Biochemist: A tryptophan sits on a strand of our target, the protein component of ribonuclease P from Planctomycetota, with arginines nearby. What does a minibinder need at such a site?

The target is MSMNQMSMAEGVVEIAEPVKRLTLPKNRRLVSNRQFKAVLDRRRRAGDALLTLWVAENRCGHARLGVSVGKSCGNAVVRNRLKRLMREAFRLSQEQVPAGYDYVLMISAGMARKLKHPKHGPETVRSLTRQKVQTSLLALARTCFETDSAGRSRPQSNGPQHGSAQ

The starting binder is MSLEEFIERFQELFIFAEDPYEDQIDELAEAIRNGADPGEIEDIVDLYRTYLSVVFDMFAELRAELEAQ

Predicted starting complex, target first:
């Protein structure tokens, strides 16, 4: 990477300016079962019709993401697409969620059920976008941290919006 | 909530419980094939036990919602 290449492309010669380059490198991802367990053990979660999110404090000072997409969500192609959507949504949301926490994202049980449906599953997969995942993620994160800011741990399941919490 | 809504949400929690079990079985088998030590095996089982504990909390929450109507 040379300064001359930057001047040829865009006239910008350095990266000193904060460029909105959001990355999710391997050290920003949860990879071990012990890491996932530690997040789930915190019992701090929120969910909606699309996702379930768990959060836990970490000691590394930056946000880390683990994703889990079970076999009920579809074949390997579908599962890999869902994982990519979740990782991309998190990558673009890193400045809007607290650093210093580990995040675990799962497809909600209700969405997994829709994805399993023989007739409606393919349509449901096609309707999922990174924007929808990101909107859900940010709302769930707000829920998780608003409850903790009150100094209370709440096992409330206001996440599933299947018309059961009226 | 209606009985139909309860049954639907109950079925969804079964999906939530079953999915990690199947994934854990595959992960356990792969770990054994690769010569995992007892600590690695314990970590796999511990994650599933923790996940089941979360699912039981969700069942309790669902039951409480039914009783509140």
């Amino acid at each position: 990477m040379s300064m001359n290449q930057m001047s040829m492309a865009e006239g910008v010669v350095e990266i000193a300016e904060p460029v909105k380059r959001l990355t999710l490198p391997k050290n920003r991802r949860l990879v071990s079962n012990r890491q996932f367990k530690a997040v789930l053990d915190r019992r701090r979660r929120a969910g909606d019709a699309l996702l379930t999110l768990w959060v836990a404090e970490n000691r590394c000072g930056h946000a880390r993401l683990g994703v889990s997409v079970g076999k009920s969500c579809g074949n390997a192609v579908v599962r890999n697409r869902l994982k990519r959507l979740m990782r991309e949504a998190f990558r673009l949301s890193q400045e809007q969620v607290p650093a210093g926490y580990d995040y675990v994202l799962m497809i909600s049980a209700g969405m997994a059920r829709k994805l399993k449906h023989p007739k409606h599953g393919p349509e449901t997969v096609r309707s999922l976008t990174r924007q929808k995942v990101q909107t859900s993620l940010l709302a769930l994160a707000r829920t998780c941290f608003e409850t903790d800011s009150a100094g209370r741990s709440r096992p409330q399941s206001n996440g599933p919006q299947h018309g059961s919490a009226q | 909530m209606s009985l139909e809504e309860f049954i639907e949400r109950f079925q969804e929690l079964f999906i939530f419980a079953e999915d990690p079990y199947e994934d854990q079985i595959d992960e356990l088998a792969e770990a054994i094939r690769n010569g995992a030590d007892p600590g690695e095996i314990e970590d796999i089982v511990d994650l599933y036990r923790t996940y089941l504990s979360v699912v039981f909390d969700m069942f309790a929450e669902l039951r409480a919602e039914l009783e509140a109507q």

Structural biologist: That tryptophan is the target's W54, and the binder starts with two helices against the site. Every structure here is computed, and every gain, loss or tie is likewise an estimate, with nothing measured.

Biochemist: The first round is E22Q+M58P. In the binder, E22 on helix 1 grazes the target's K71, and M58 on helix 2 lies against its R45.

Structural biologist: Predicted affinity decreases sharply, and no reliable pose emerges. Proline lacks the backbone NH a helix needs, making it the likelier culprit.

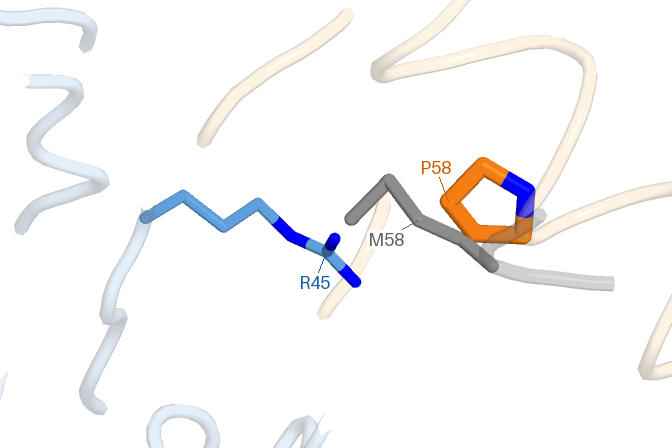
The binder's M58P is overlaid on the earlier pose near R45, with the old side chain gray, the new one orange and target residues blue. These views use one predicted model apiece and draw its polar contacts as dashes; the description keeps to bonds found in a majority of the models.

Biochemist: What about E8Q+E12D+V54N? The binder's E8 brushes the target's R113, E12 rests on A109 and G110, and V54 on R43 and W54.

Structural biologist: This is predicted to be beneficial and becomes the current lead. Q8 packs against the target's R113, and D12 forms a salt bridge with it while keeping A109. N54 hydrogen-bonds to the target's L40 backbone and W54, still leaning on the ring. These polar pairings plausibly help, though their shares can't be separated.

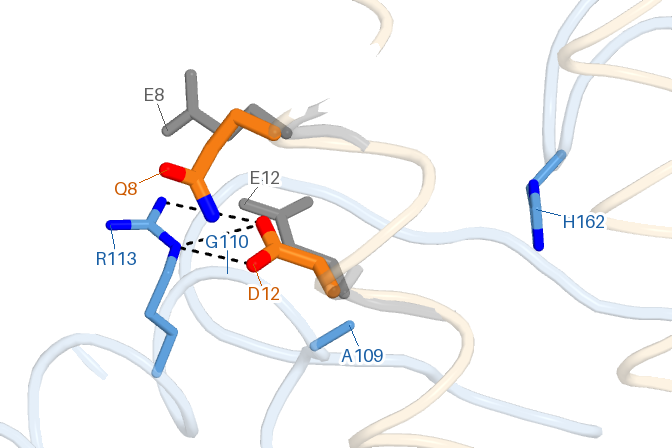
The binder's E12D and E8Q appear with the target's A109, G110, R113 and H162.

Biochemist: Then T50Y+N54D, changing that asparagine and a threonine nestled against the target's K37, L40 and D41?

Structural biologist: The variant is far less likely to bind, by the model, and has no dependable pose. Tyrosine may be too bulky, and aspartate cannot donate a hydrogen bond to a backbone carbonyl.

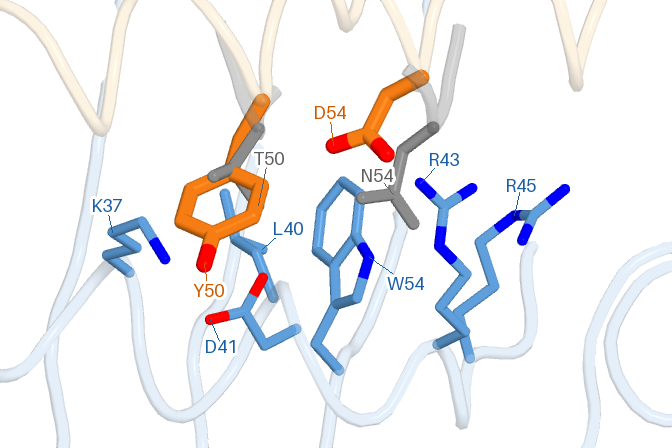
The binder's T50Y and N54D are overlaid on the earlier pose beside the target's K37, L40, D41, R43, R45 and W54.

Biochemist: And D23S+M58S? The binder's D23 skims the target's V69, G70 and K71, while M58 now covers R45 and W54.

Structural biologist: Expect a much weaker binder, with no convincing placement. Serine probably cannot supply methionine's nonpolar cover, though the lost charge may also matter.

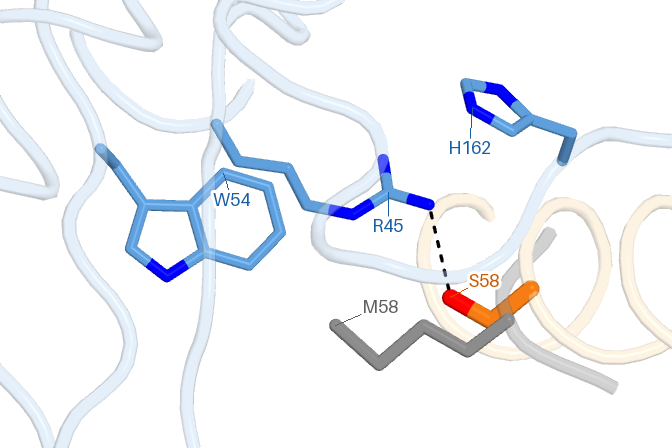
The binder's M58S is shown with the target's R45, W54 and H162.

Biochemist: D43F+N54D alters the binder's D43, salt-bridged to the target's R34, and again the asparagine bonded to L40 and W54.

Structural biologist: It is predicted to be strongly deleterious, and the pose is unresolved. Phenylalanine cannot form that bridge, and N54D's recurrence suggests the amide matters, without isolating it.

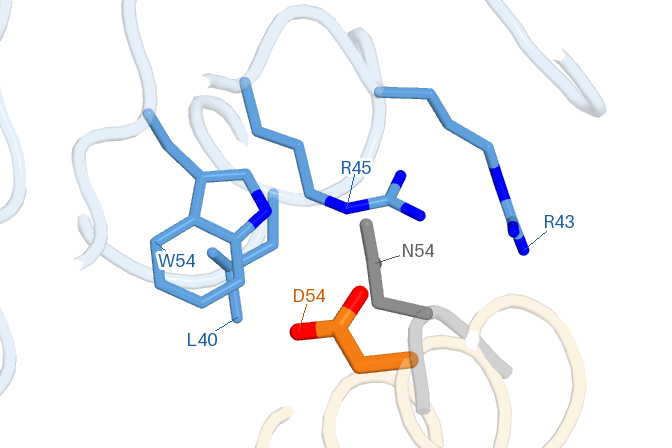
The binder's N54D is overlaid on the earlier pose near the target's L40, R43, R45 and W54.

Biochemist: How about E40D+S53E? The binder's E40 has no consistent partner, and S53 hydrogen-bonds to the target's R43.

Structural biologist: Predicted affinity increases, so both are carried forward. D40 stays unengaged, while E53 salt-bridges to the target's R43, a plausible source of the gain. Elsewhere, the binder's E22 and D23 pair with the target's K71 and K83, and its I44 meets N33 as E27 lets go of that residue.

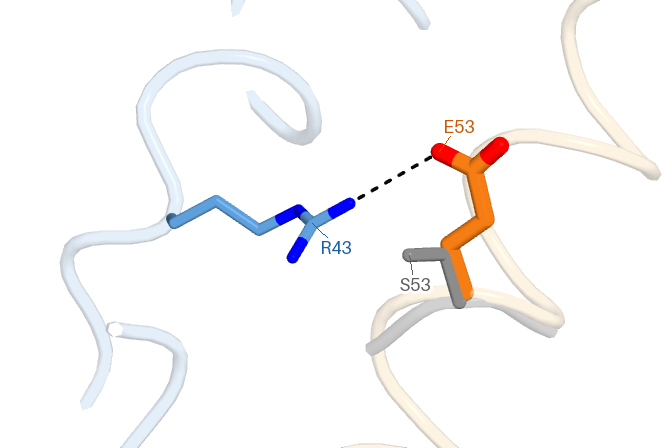
The binder's S53E appears beside the target's R43.

Biochemist: D12T+I44T changes the binder's aspartate on the target's A109 and R113, and its isoleucine on N33.

Structural biologist: That is expected to reduce affinity greatly. T12 keeps the packing but loses the salt bridge, and the bridges to the target's K71 and K83 also go. New hydrogen bonds, from T44 to the target's N33 and T50 to its D41, apparently cannot compensate.

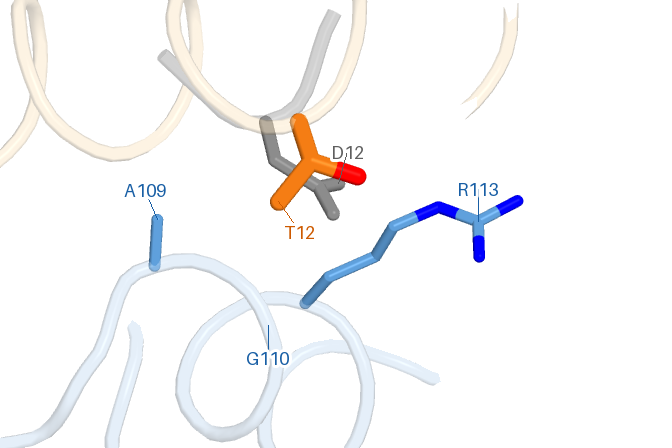
The binder's D12T is shown with the target's A109, G110 and R113.

Biochemist: What of D23E+E53Y+F56H? The binder's D23 and E53 pair with the target's K83 and R43, while F56 has no regular contact.

Structural biologist: Binding becomes much less likely, by the model, with no trustworthy pose. Losing the charge facing the target's R43 is one possible cause.

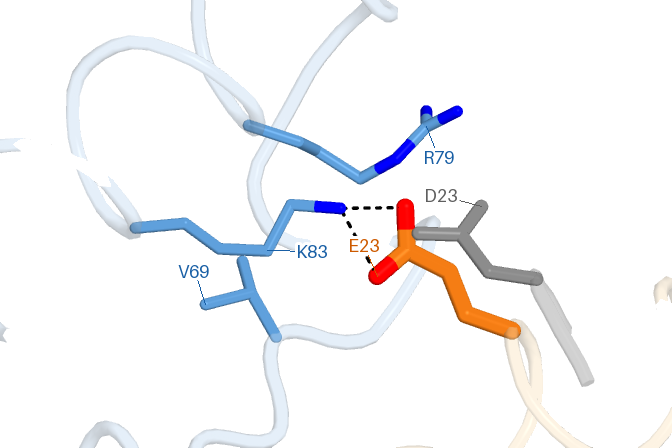
The binder's D23E appears with the target's V69, R79 and K83.

Biochemist: Consider E22Y+L47V+E61D. The binder's E22 and E61 bridge to the target's K71 and R45, and L47 sits against N33, F36 and K37.

Structural biologist: Predicted affinity decreases steeply. V47 and D61 keep their partners, but Y22 has none, and the bridge to the target's K83 disappears. The lost bridges may contribute, as may valine's smaller size and poorer fit to a helix.

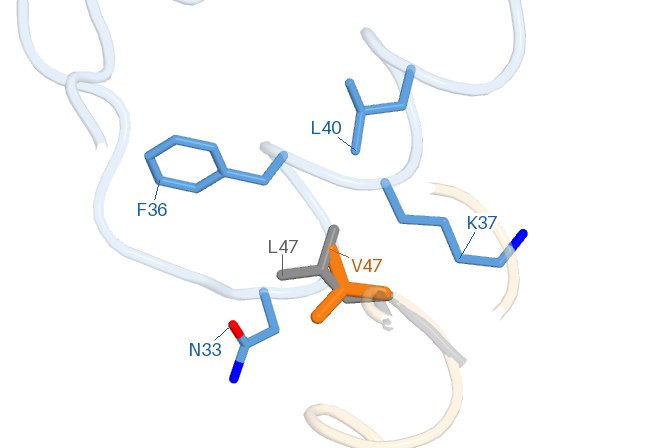
The binder's L47V is shown with the target's N33, F36, K37 and L40.

Biochemist: And F16W+E27Q? The binder's F16 lies over the target's T52, W54, M106, S108 and A109, and E27 is now unpaired.

Structural biologist: These are expected to enhance affinity, giving a new current lead in a shifted pose. W16 keeps all those contacts except the target's W54, and Q27 hydrogen-bonds to N33. The broader ring or that bond may outweigh the costs: the binder's E22 and I44 lose their partners, and E53 nears the target's like-charged D41.

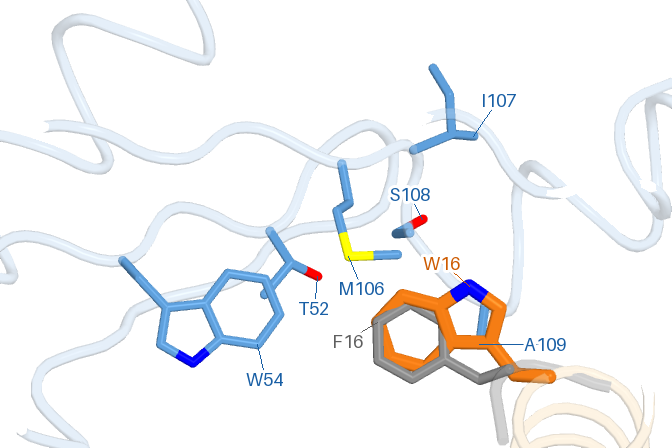
The binder's F16W appears with the target's T52, W54, M106, I107, S108 and A109.

Biochemist: V45I+V55I+E65K involves only helix 2 residues of the binder without lasting target contacts.

Structural biologist: A far weaker binder is expected, with no credible pose. The contacts don't explain it; disturbed packing between the helices is one guess.

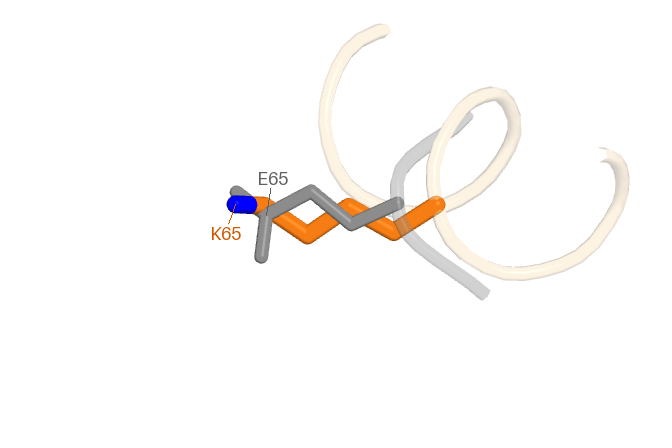
The binder's E65K is overlaid on the earlier pose, with no target residue near enough to draw.

Biochemist: What about I15R+N54Q? The binder's I15 just reaches the target's K116, and N54 bonds to the L40 backbone and W54.

Structural biologist: The pair is predicted to be highly deleterious. Q54 keeps both hydrogen bonds and the binder's E22 regains the target's K71, so contacts explain little. R15 finds no partner and may be repelled by the basic surface, or glutamine may be too long.

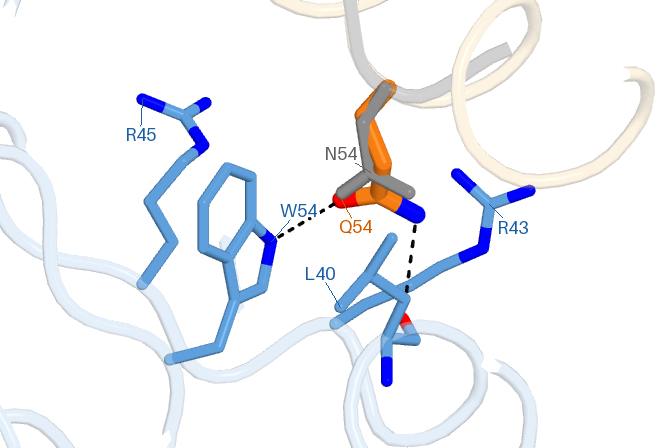
The binder's N54Q is shown with the target's L40, R43, R45 and W54.

Biochemist: Take E22Q+M58E+E61W. The binder's E22 is free, M58 covers the target's R45 and W54, and E61 pairs with R45.

Structural biologist: Predicted affinity decreases substantially, and the pose shifts. Q22 stays free, E58 bridges to the target's R45 and R154, and W61 lies on R154 and P155. Helix 1 loses packing on the target's R113, M106 and S68, so the new contacts seem to come at its expense.

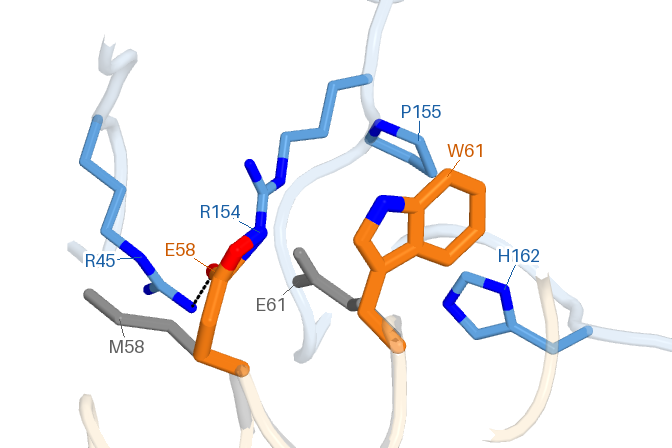
The binder's E61W and M58E appear near the target's R45, R154, P155 and H162, with the old binder overlaid on the new pose.

Biochemist: And Y21E+E22N? The binder's Y21 rests on the target's S68 and M106, while E22 is unengaged.

Structural biologist: This is much less likely to bind, by the model, and sits differently. E21 bridges to the target's K83 and N22 hydrogen-bonds to S68, but perhaps only in a poorer orientation.

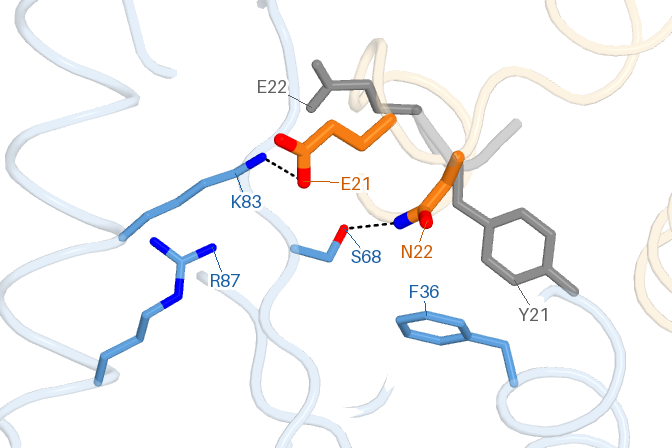
The binder's Y21E and E22N appear near the target's F36, S68, K83 and R87, with the old binder overlaid on the new pose.

Biochemist: How does I25R+Y51I+D57E fare? The binder's I25 has no stable contact, Y51 leans on the target's M106, and D57 pairs with R43.

Structural biologist: It is expected to be a stronger binder and takes over as the current lead. R25 stays free, I51 grazes the target's L40, and E57 adds packing to its bridge with R43, which may reflect its longer reach. The pose shifts: the binder's Q24 bonds to the target's N33, while W16 leaves T52 and Y21 leaves S68 and M106.

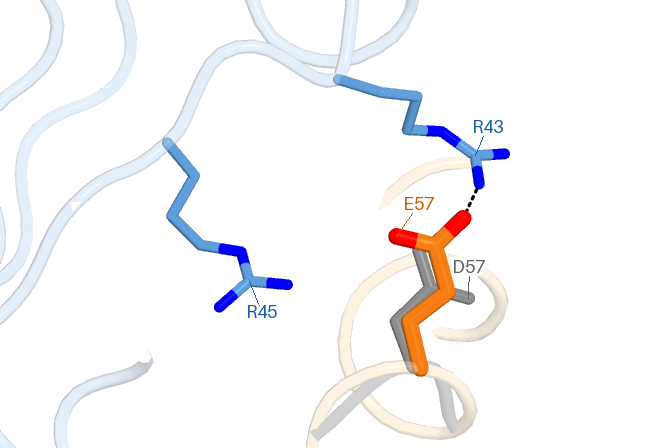
The binder's D57E appears near the target's R43 and R45, with the old binder overlaid on the new pose.

Biochemist: Then E22R+D43Y? The binder's E22 brushes the target's K71, and D43 bridges to R34.

Structural biologist: A large reduction in affinity is expected. R22 has no partner, Y43 merely rests on the target's R34, and the binder's Q24 loses its hydrogen bond. Removing acids opposite a basic surface probably hurts.

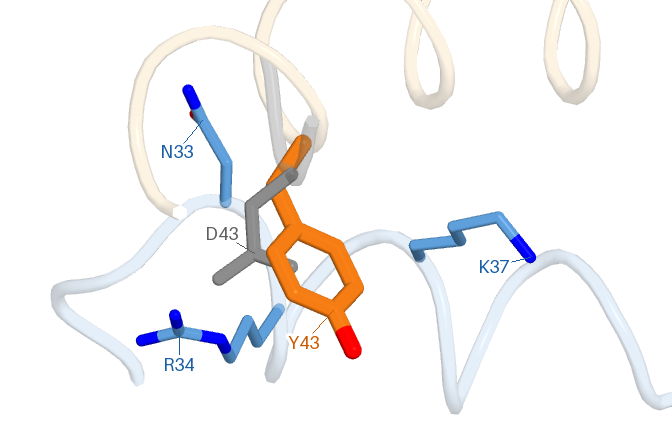
The binder's D43Y is shown with the target's N33, R34 and K37.

Biochemist: What about I15E+I41L, at binder positions now lacking firm contacts?

Structural biologist: It is predicted to be neutral, so the current lead stands. L41 stays unengaged. E15 bridges to the target's K116, but the binder's D19 loses its bond to the K71 backbone, perhaps cancelling the gain.

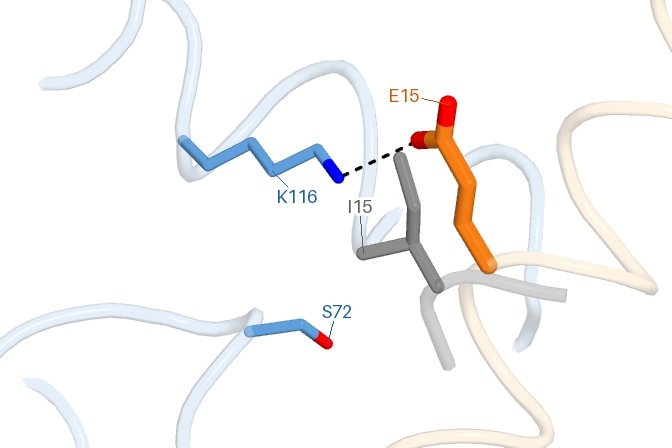
The binder's I15E appears with the target's S72 and K116.

Biochemist: And E4A+F6Y, early in the binder's helix 1, where neither residue holds the target?

Structural biologist: Predicted affinity is about unchanged, and neither is kept. The new side chains make no lasting contact either, which probably explains it.

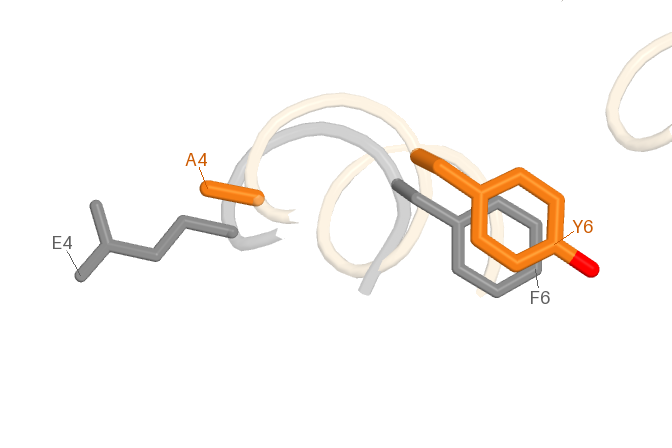
The binder's E4A and F6Y are shown, with no target residue near enough to draw.

Biochemist: Consider L13A+D19S+D46T. The binder's L13 skims the target's A109 and D46 lies on K37. D19 sits on G70 and S72, hydrogen-bonding to the K71 and S72 backbone and the S72 side chain.

Structural biologist: That is predicted to be severely deleterious, leaving no reliable pose. Serine probably cannot reproduce the aspartate's network, though the other replacements may share the blame.

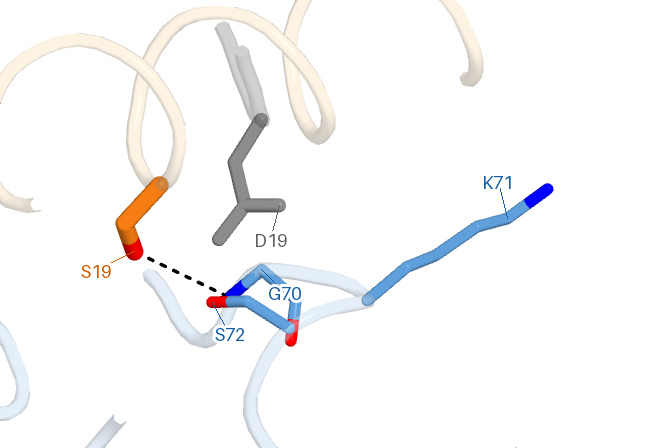
The binder's D19S appears with the target's G70, K71 and S72.

Biochemist: Which design is best overall?

Structural biologist: The one carrying E8Q+E12D+F16W+I25R+E27Q+E40D+Y51I+S53E+V54N+D57E. It is expected to be a far stronger binder than the start, and its interface is predicted with confidence.

Its sequence is MSLEEFIQRFQDLFIWAEDPYEDQRDQLAEAIRNGADPGDIEDIVDLYRTILENVFEMFAELRAELEAQ

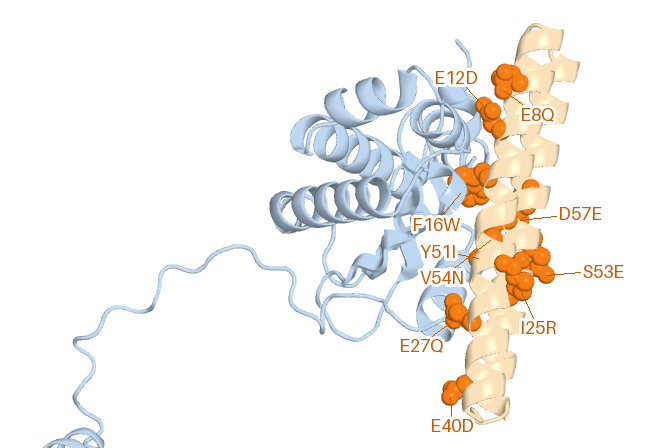
The final complex shows the target in pale blue, the binder in pale orange and side chains differing from the start as orange spheres.

Biochemist: So what does this target want?

Structural biologist: The predictions favor acids facing its arginines: the binder's D12 at R113, D43 at R34, E53 and E57 at R43, and E61 at R45. They favor nonpolar cover from the binder's W16 on the target's M106 and A109, L47 on F36 and K37, and M58 on R45 and W54. For hydrogen bonds, they favor the binder's D19 at the target's K71 and S72, Q24 and Q27 at N33, a compact T50 at D41, and N54 at the L40 backbone and W54.

They disfavor proline in the binder's helix 2, aromatics in place of paired acids, and replacing M58 or N54. Since the replacements all come in groups, each preference is an inference, and an extra salt bridge does not ensure a predicted gain when other contacts give way.